Biochemist: The target is the XisI protein from the Terrabacteria group.

Target sequence: MDRLAKYRQIVRTFLMEYSKTKPINDDIEIQVLFDTEHDHYQIVDLGWDGHNRIYSCPIHLDIRDGKVWIQRNQTDELIAQELVLMGVAREDIVLGLQPPYARQFTSYGVA

Starting minibinder: MLSEEEFKKEAKKIINEMEEVVKKREKPNEEVDLNFEIIKRMKKKVESLPAKEFEPFIIILKKFLKKLKNQ

Predicted starting complex, target first:
């Protein structure tokens, strides 16, 4: 399996497993959205909490230029660390949720 | 324009403020852990920058501090 195919499989697996471990709430749906043509992968929570409309994207991952980009993480998950454990090289993880000038001060890729 | 002494004094002041902002978080998460790592590496870089990079680095530090305060 080439590296890109491996990274796509890791990203899909991570998001599917995340979606299975969410607490039960009949009024909130968890959608796993895979755009495999453009390599956009996200979780969307939508529904109702009482009278409050719920619509949010807690996780957004991209694959871009052969690297896994963490664009958003509003969860308790340590996504960068988990991706390393699942087999993504540290230099192939880009912290999109950090501004470009700050990425040089991490152990992850800079793009 | 900045002397080495002026640079280190200003950079360390900004970095100390970054540390205080991040320490006020109640629960660590991935972004908080990453912010501490970034601050630690910025602190190390203060000691090794050539003079041409002093002013650009101060700009980077100020941008990151502003980002931390807006979280």
């Amino acid at each position: 399996m080439d590296r890109l195919a491996k990274y796509r499989q890791i990203v899909r697996t991570f998001l599917m497993e995340y979606s299975k471990t969410k607490p039960i709430n009949d009024d909130i749906e968890i959608q796993v959205l895979f755009d495999t043509e453009h390599d956009h992968y996200q979780i969307v929570d939508l529904g109702w909490d009482g009278h409050n409309r719920i619509y949010s994207c807690p996780i957004h991952l991209d694959i871009r230029d052969g690297k896994v980009w963490i664009q958003r993480n509003q969860t308790d998950e340590l996504i960068a660390q988990e991706l390393v454990l699942m087999g993504v090289a540290r230099e192939d993880i880009v912290l999109g949720l950090q501004p470009p000038y700050a990425r040089q001060f991490t152990s992850y890729g800079v793009a | 324009m900045l002397s080495e002494e002026e640079f280190k004094k200003e950079a360390k002041k900004i970095i100390n403020e970054m540390e205080e902002v991040v320490k006020k978080r109640e629960k660590p998460n991935e972004e908080v852990d990453l912010n501490f790592e970034i601050i630690k590496r910025m602190k190390k870089k203060v000691e090794s920058l050539p003079a041409k990079e002093f002013e650009p680095f101060i700009i980077i530090l100020k941008k990151f501090l502003k980002k931390l305060k807006n979280q």

Structural biologist: All structures and binding effects here come from a computer model, not from measurement.

Biochemist: What does I38K do to the starting binder, our first reference?

Structural biologist: Ile38, in binder helix 2, rests against target Gln98, Phe105 and Thr106. With lysine, predicted affinity is far lower. The model finds no reliable placement for the binder, probably because burying a charge here is costly.

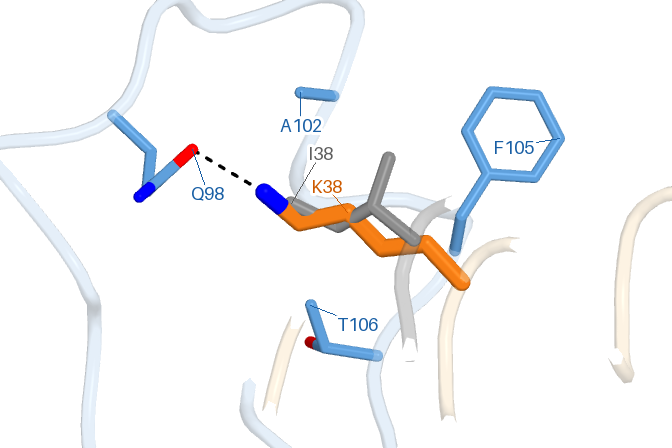
I38K, with the old side chain gray, the new one orange, and target Gln98, Ala102, Phe105 and Thr106 blue. Each close-up shows one of several predicted models, with close polar atoms joined by dashes; the discussion ignores those that don't recur across predictions.

Biochemist: What about E37Y, I38E and R41S together?

Structural biologist: Beside Ile38, binder Glu37 grazes target Phe105 and Thr106, while Arg41 lies along both and Ser107, hydrogen-bonding to the Thr106 backbone. This design ranks far lower. No dependable complex emerges; a charge at 38 may again contribute, but the changes aren't separated.

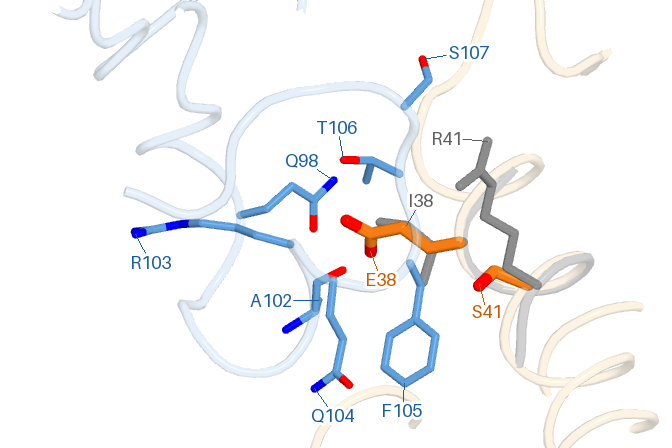
I38E and R41S, overlaid on the earlier design's pose, near target Gln98, Phe105, Thr106 and Ser107.

Biochemist: And F64W?

Structural biologist: Phe64, in binder helix 3, contacts target Tyr101 and Ala102. Predicted binding is greatly reduced. The binder's placement becomes uncertain, perhaps because tryptophan's double ring is too bulky.

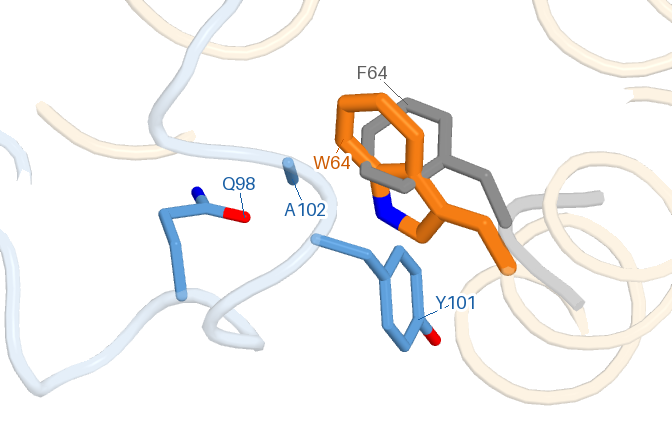
F64W beside target Gln98, Tyr101 and Ala102.

Biochemist: How does N29P fare?

Structural biologist: Asn29, at the start of binder helix 2, only brushes target Leu78. The design is predicted to bind far more tightly and becomes the reference. Pro29 meets target Asp76, binder Pro28 reaches target Gln74, and binder Phe64 gains a backbone hydrogen bond to target Tyr101. Proline's restricted backbone suits a helix's first turn and may steady this corner.

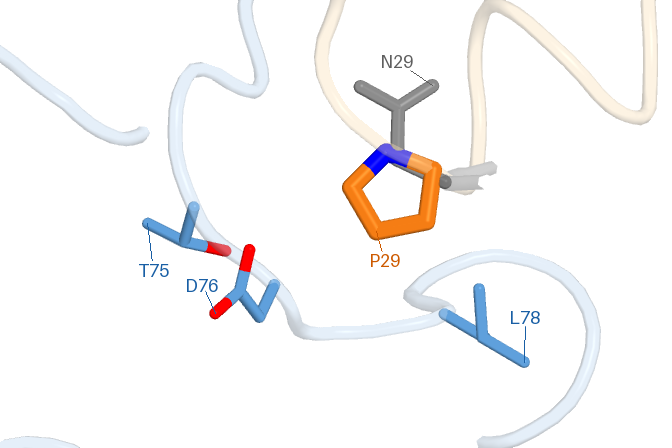
N29P near target Thr75, Asp76 and Leu78.

Biochemist: What happens with E30R?

Structural biologist: Binder Glu30 touches target Leu78 and Ile79, hydrogen-bonding to Asn73 and the backbone of Ile79 and Ala80. Arginine is far inferior by the score. It merely skims the target, and binder Pro28, Pro29 and Glu37 lose contacts too. Backbone NH groups favor an acceptor, so a long, positive donor probably fits badly.

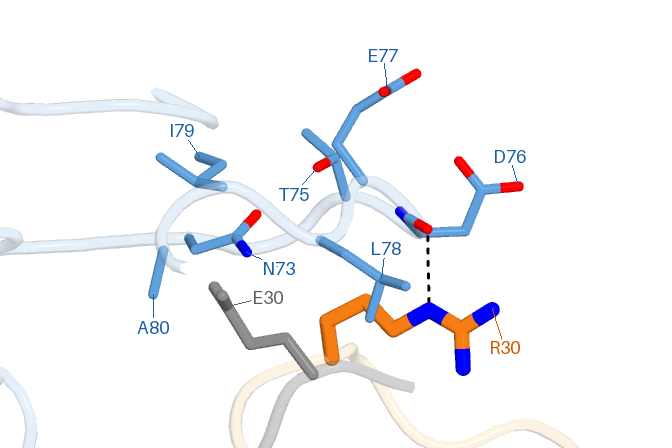
E30R among target Asn73, Leu78, Ile79 and Ala80.

Biochemist: And L34V, E37Y and I38A, all in helix 2?

Structural biologist: Binder Leu34 contacts target Leu95 and Tyr108, Glu37 now engages target Thr106 and Ser107, and Ile38 nestles among target Gln98, Ala102, Phe105 and Thr106. Predicted affinity is much lower. Val34 and Tyr37 still reach the target, but Ala38 keeps only Phe105, and binder Arg41 and Lys45 lose contacts. A cavity at 38 is plausible, though not isolated.

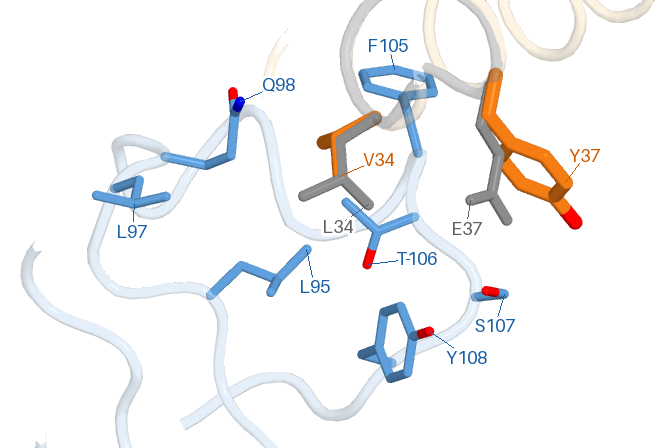
L34V and E37Y with target Leu95, Gln98, Phe105, Thr106 and Tyr108.

Biochemist: What about K67F?

Structural biologist: Lys67, in binder helix 3, hydrogen-bonds to target Gln98 and leans on Pro99. Predicted binding is improved, making this the reference. Phe67 gives up the hydrogen bond but keeps Pro99, which binder Phe64 now touches too. Aromatic rings probably suit proline's nonpolar face.

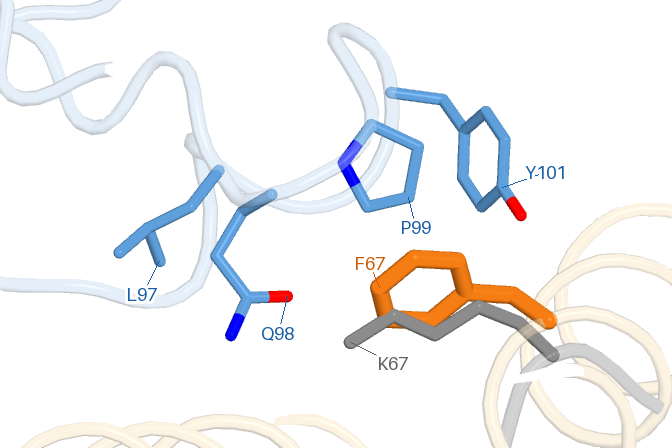
K67F beside target Gln98 and Pro99.

Biochemist: And F64M?

Structural biologist: Binder Phe64 now covers target Pro99, Tyr101 and Ala102. Methionine ranks about the same, so phenylalanine stays. Met64 loses Pro99 and the backbone hydrogen bond but retains Tyr101 and Ala102, apparently enough nonpolar contact.

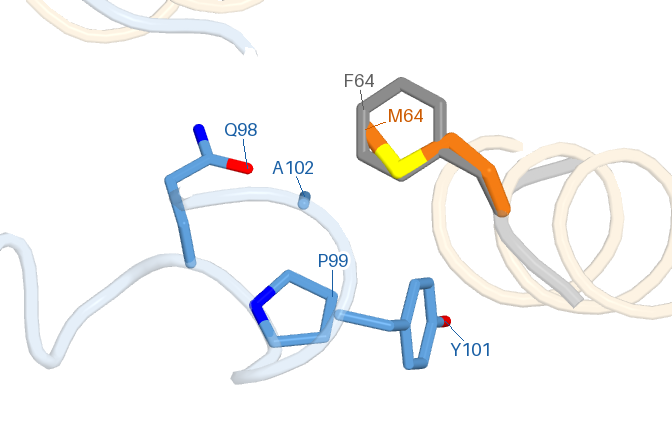
F64M against target Pro99, Tyr101 and Ala102.

Biochemist: What do E31Q, L34I and F64Y do together?

Structural biologist: Binder Glu31 skims target Asn73, Gln74 and Gln98; Leu34 and Phe64 sit as described. The combination ranks higher, and all three changes enter the reference. Gln31 stays peripheral, while Ile34 keeps target Leu95 and trades Tyr108 for Gln98. Tyr64 preserves phenylalanine's contacts and adds a hydrogen bond to target Gln98. That bond may help, but no single change can be credited.

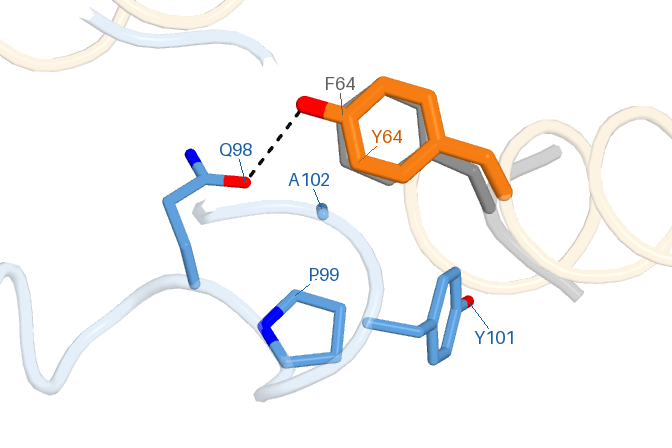
F64Y with target Gln98, Pro99, Tyr101 and Ala102.

Biochemist: How about R41N?

Structural biologist: Binder Arg41 spans target Phe105 to Ser107, bonding to the Thr106 backbone. Predicted binding is essentially unchanged, and arginine stays. Asn41 touches Phe105 and hydrogen-bonds to its backbone instead, which may compensate.

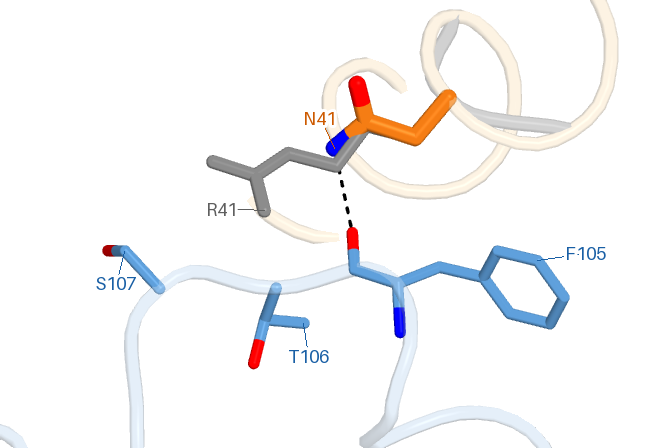
R41N alongside target Phe105, Thr106 and Ser107.

Biochemist: And E30F?

Structural biologist: Binder Glu30 still bonds to target Asn73, Ile79 and Ala80. This design is predicted to bind more weakly. The ring finds nonpolar partners, including target Ile70, Leu78 and Leu97, but seemingly fits too poorly to repay the lost hydrogen bonds.

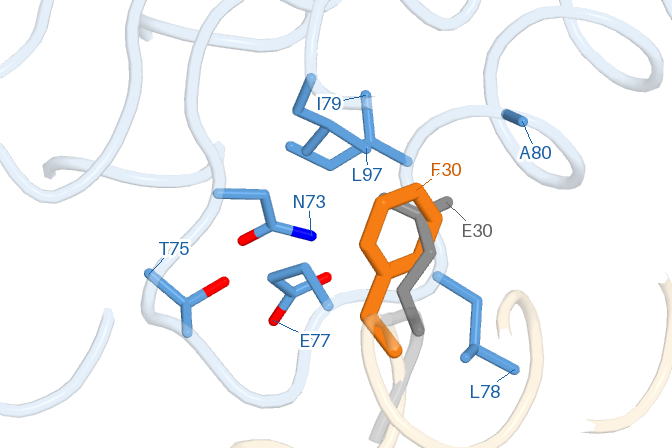
E30F among target Asn73, Leu78, Ala80 and Leu97.

Biochemist: What about R41N with I59R and K63D?

Structural biologist: Binder Arg41 sits as before. In helix 3, Ile59 has no stable target contact, while Lys63 touches target Tyr101 and bonds to it through its own backbone. Predicted affinity is similar, so the reference stands. Asn41 again engages target Phe105, Arg59 stays free, and Asp63 keeps both Tyr101 interactions, which likely depend little on charge.

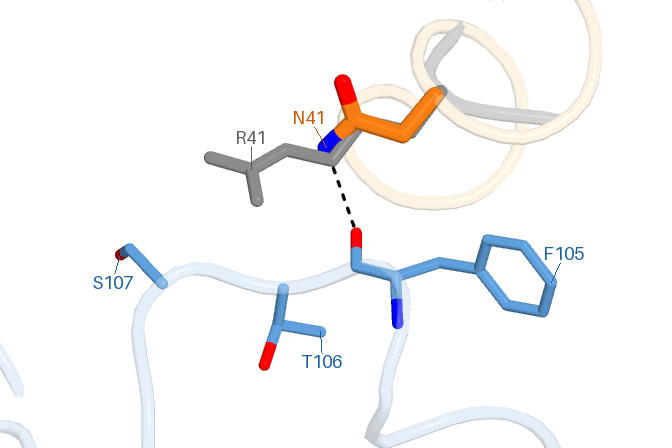
R41N near target Phe105, Thr106 and Ser107.

Biochemist: And K62Y?

Structural biologist: Lys62, in binder helix 3, makes no lasting contact with the target. The design ranks about level and isn't kept. Tyrosine finds no partner either, presumably lying outside the interface.

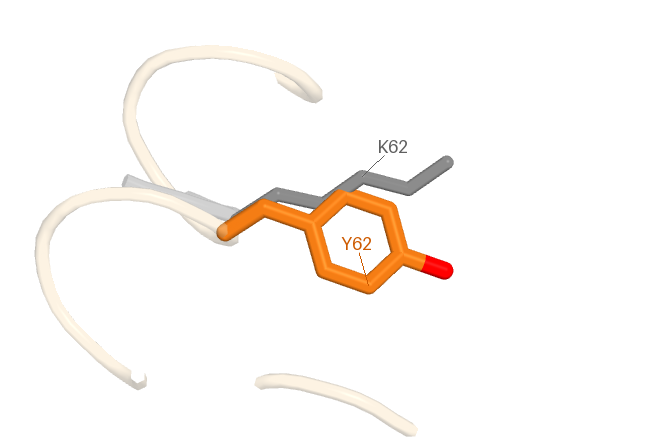
K62Y, with no target residue close enough to draw.

Biochemist: What does K45F do?

Structural biologist: Lys45, in binder helix 2, rests on target Phe105. Predicted binding hardly moves, so lysine remains. Phe45 touches the same ring, and binder Lys27 gains a salt bridge to target Asp76, but neither seems to bring a net benefit.

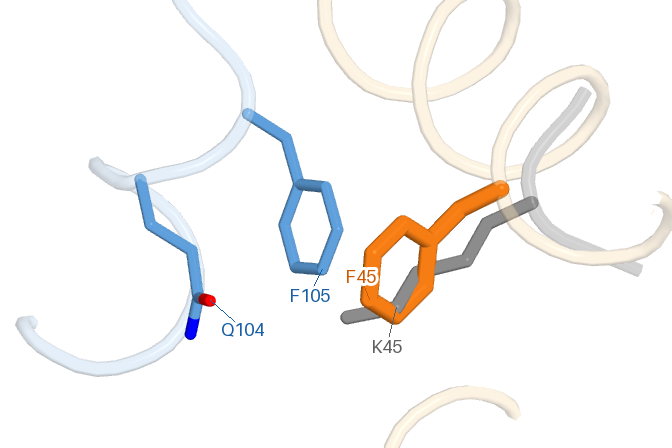
K45F beside target Gln104 and Phe105.

Biochemist: And D33L?

Structural biologist: Asp33, in binder helix 2, grazes target Leu78. Leucine is comparable by the score and isn't adopted. It settles against Leu78, but that contact may be too peripheral to matter.

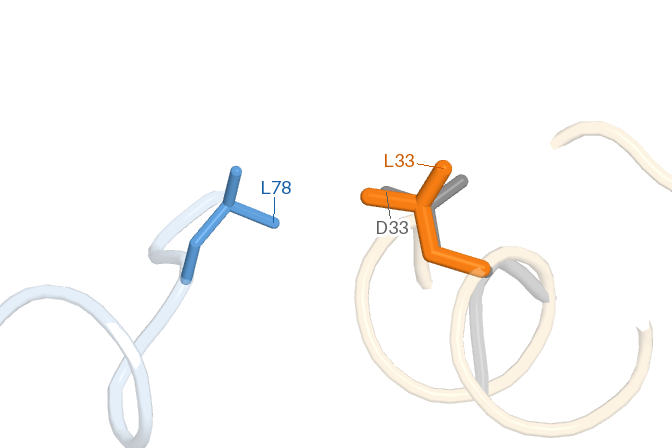
D33L next to target Leu78.

Biochemist: How about K40E?

Structural biologist: Lys40, in binder helix 2, has no consistent target partner. Predicted affinity is about the same, leaving the reference in place. Glu40 also stays free, which probably explains the tolerated charge reversal. Binder Glu37 gains target Thr106, while Ile38 loses target Ala102.

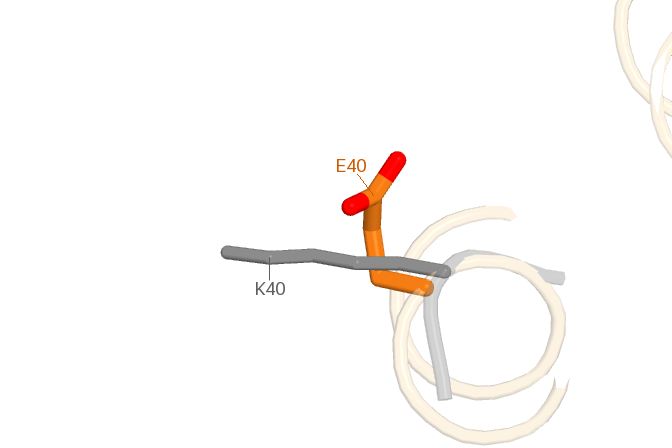
K40E, with no target residue near enough to show.

Biochemist: What happens on reverting position 67, with F67K?

Structural biologist: Binder Phe67 lies against target Gln98 and Pro99. Predicted binding is reduced. Lysine recovers its Gln98 hydrogen bond and keeps Pro99, but binder Tyr64 loses Pro99 and Ile38 loses target Ala102. This again suggests that aromatic packing outweighs that bond.

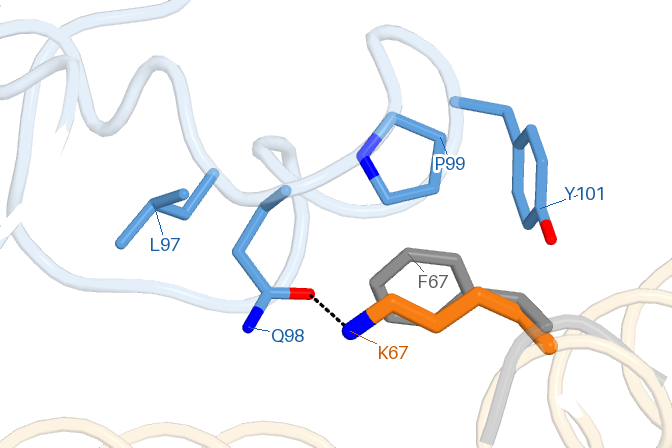
F67K near target Gln98 and Pro99.

Biochemist: And I38L?

Structural biologist: Binder Ile38 fills the space between target Gln98, Ala102, Phe105 and Thr106. Leucine ranks lower. It touches the same residues, so the contacts don't explain this; isoleucine's branching may simply fit better.

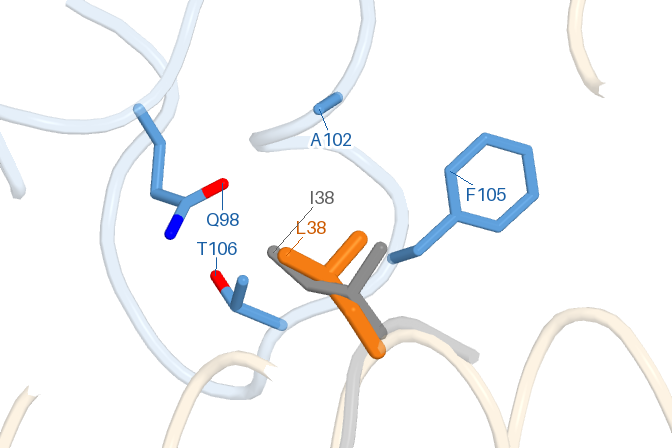
I38L among target Gln98, Ala102, Phe105 and Thr106.

Biochemist: What about E30M?

Structural biologist: Binder Glu30 holds its hydrogen bonds to target Asn73, Ile79 and Ala80. With methionine, predicted binding is roughly unchanged, and glutamate stays. Met30 lacks those bonds but contacts target Ile70, Asn73, Leu78, Ile79 and Leu97, and binder Pro29 gains Leu78. A flexible, neutral chain may compensate through packing where rigid phenylalanine and charged arginine cannot.

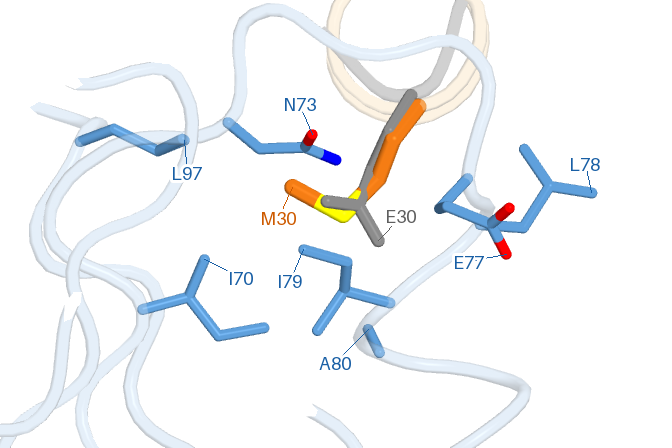
E30M among target Ile70, Asn73, Leu78, Ile79 and Leu97.

Biochemist: Which design ranks highest overall?

Structural biologist: The one carrying N29P, E31Q, L34I, F64Y and K67F. Its interface is confidently modelled, and its predicted affinity is far higher than the starting binder's.

Final sequence: MLSEEEFKKEAKKIINEMEEVVKKREKPPEQVDINFEIIKRMKKKVESLPAKEFEPFIIILKKYLKFLKNQ

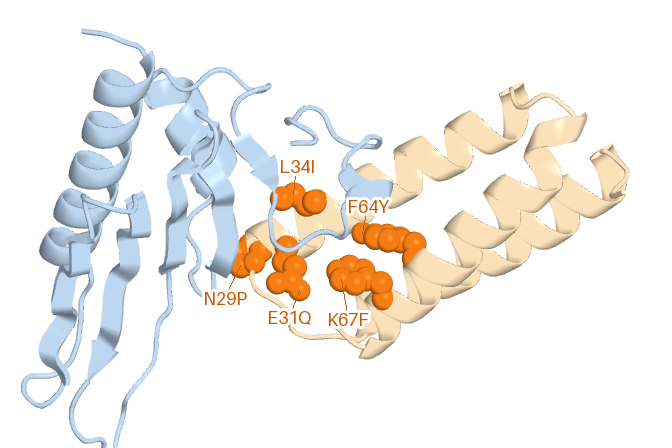
The final complex, with the target pale blue, the binder pale orange and side chains that differ from the start as orange spheres.

Biochemist: So what does this target want from a binder?

Structural biologist: The predictions favor covering two patches. At target Asn73 to Ala80, they favor proline at binder position 29 and, at 30, either hydrogen-bonding glutamate or flexible methionine.

At target Leu95 to Ser107, they favor isoleucine at binder position 38 and phenylalanine at 67. Position 64 accepts phenylalanine, methionine or tyrosine; the top design pairs Tyr64 with Gln31 and a nonpolar Ile34 against target Leu95. Binder Asn35 hydrogen-bonds to target Gln98, Met42 and Phe57 cover target Phe105, and Ile60 meets target Tyr101, though none of these was varied. Arginine or asparagine at 41 can bond to the target backbone, and positions 33, 40, 45, 59, 62 and 63 tolerate the changes tried.

The predictions argue against arginine or phenylalanine at 30, tryptophan at 64, lysine at 67, and a charge or even leucine at 38.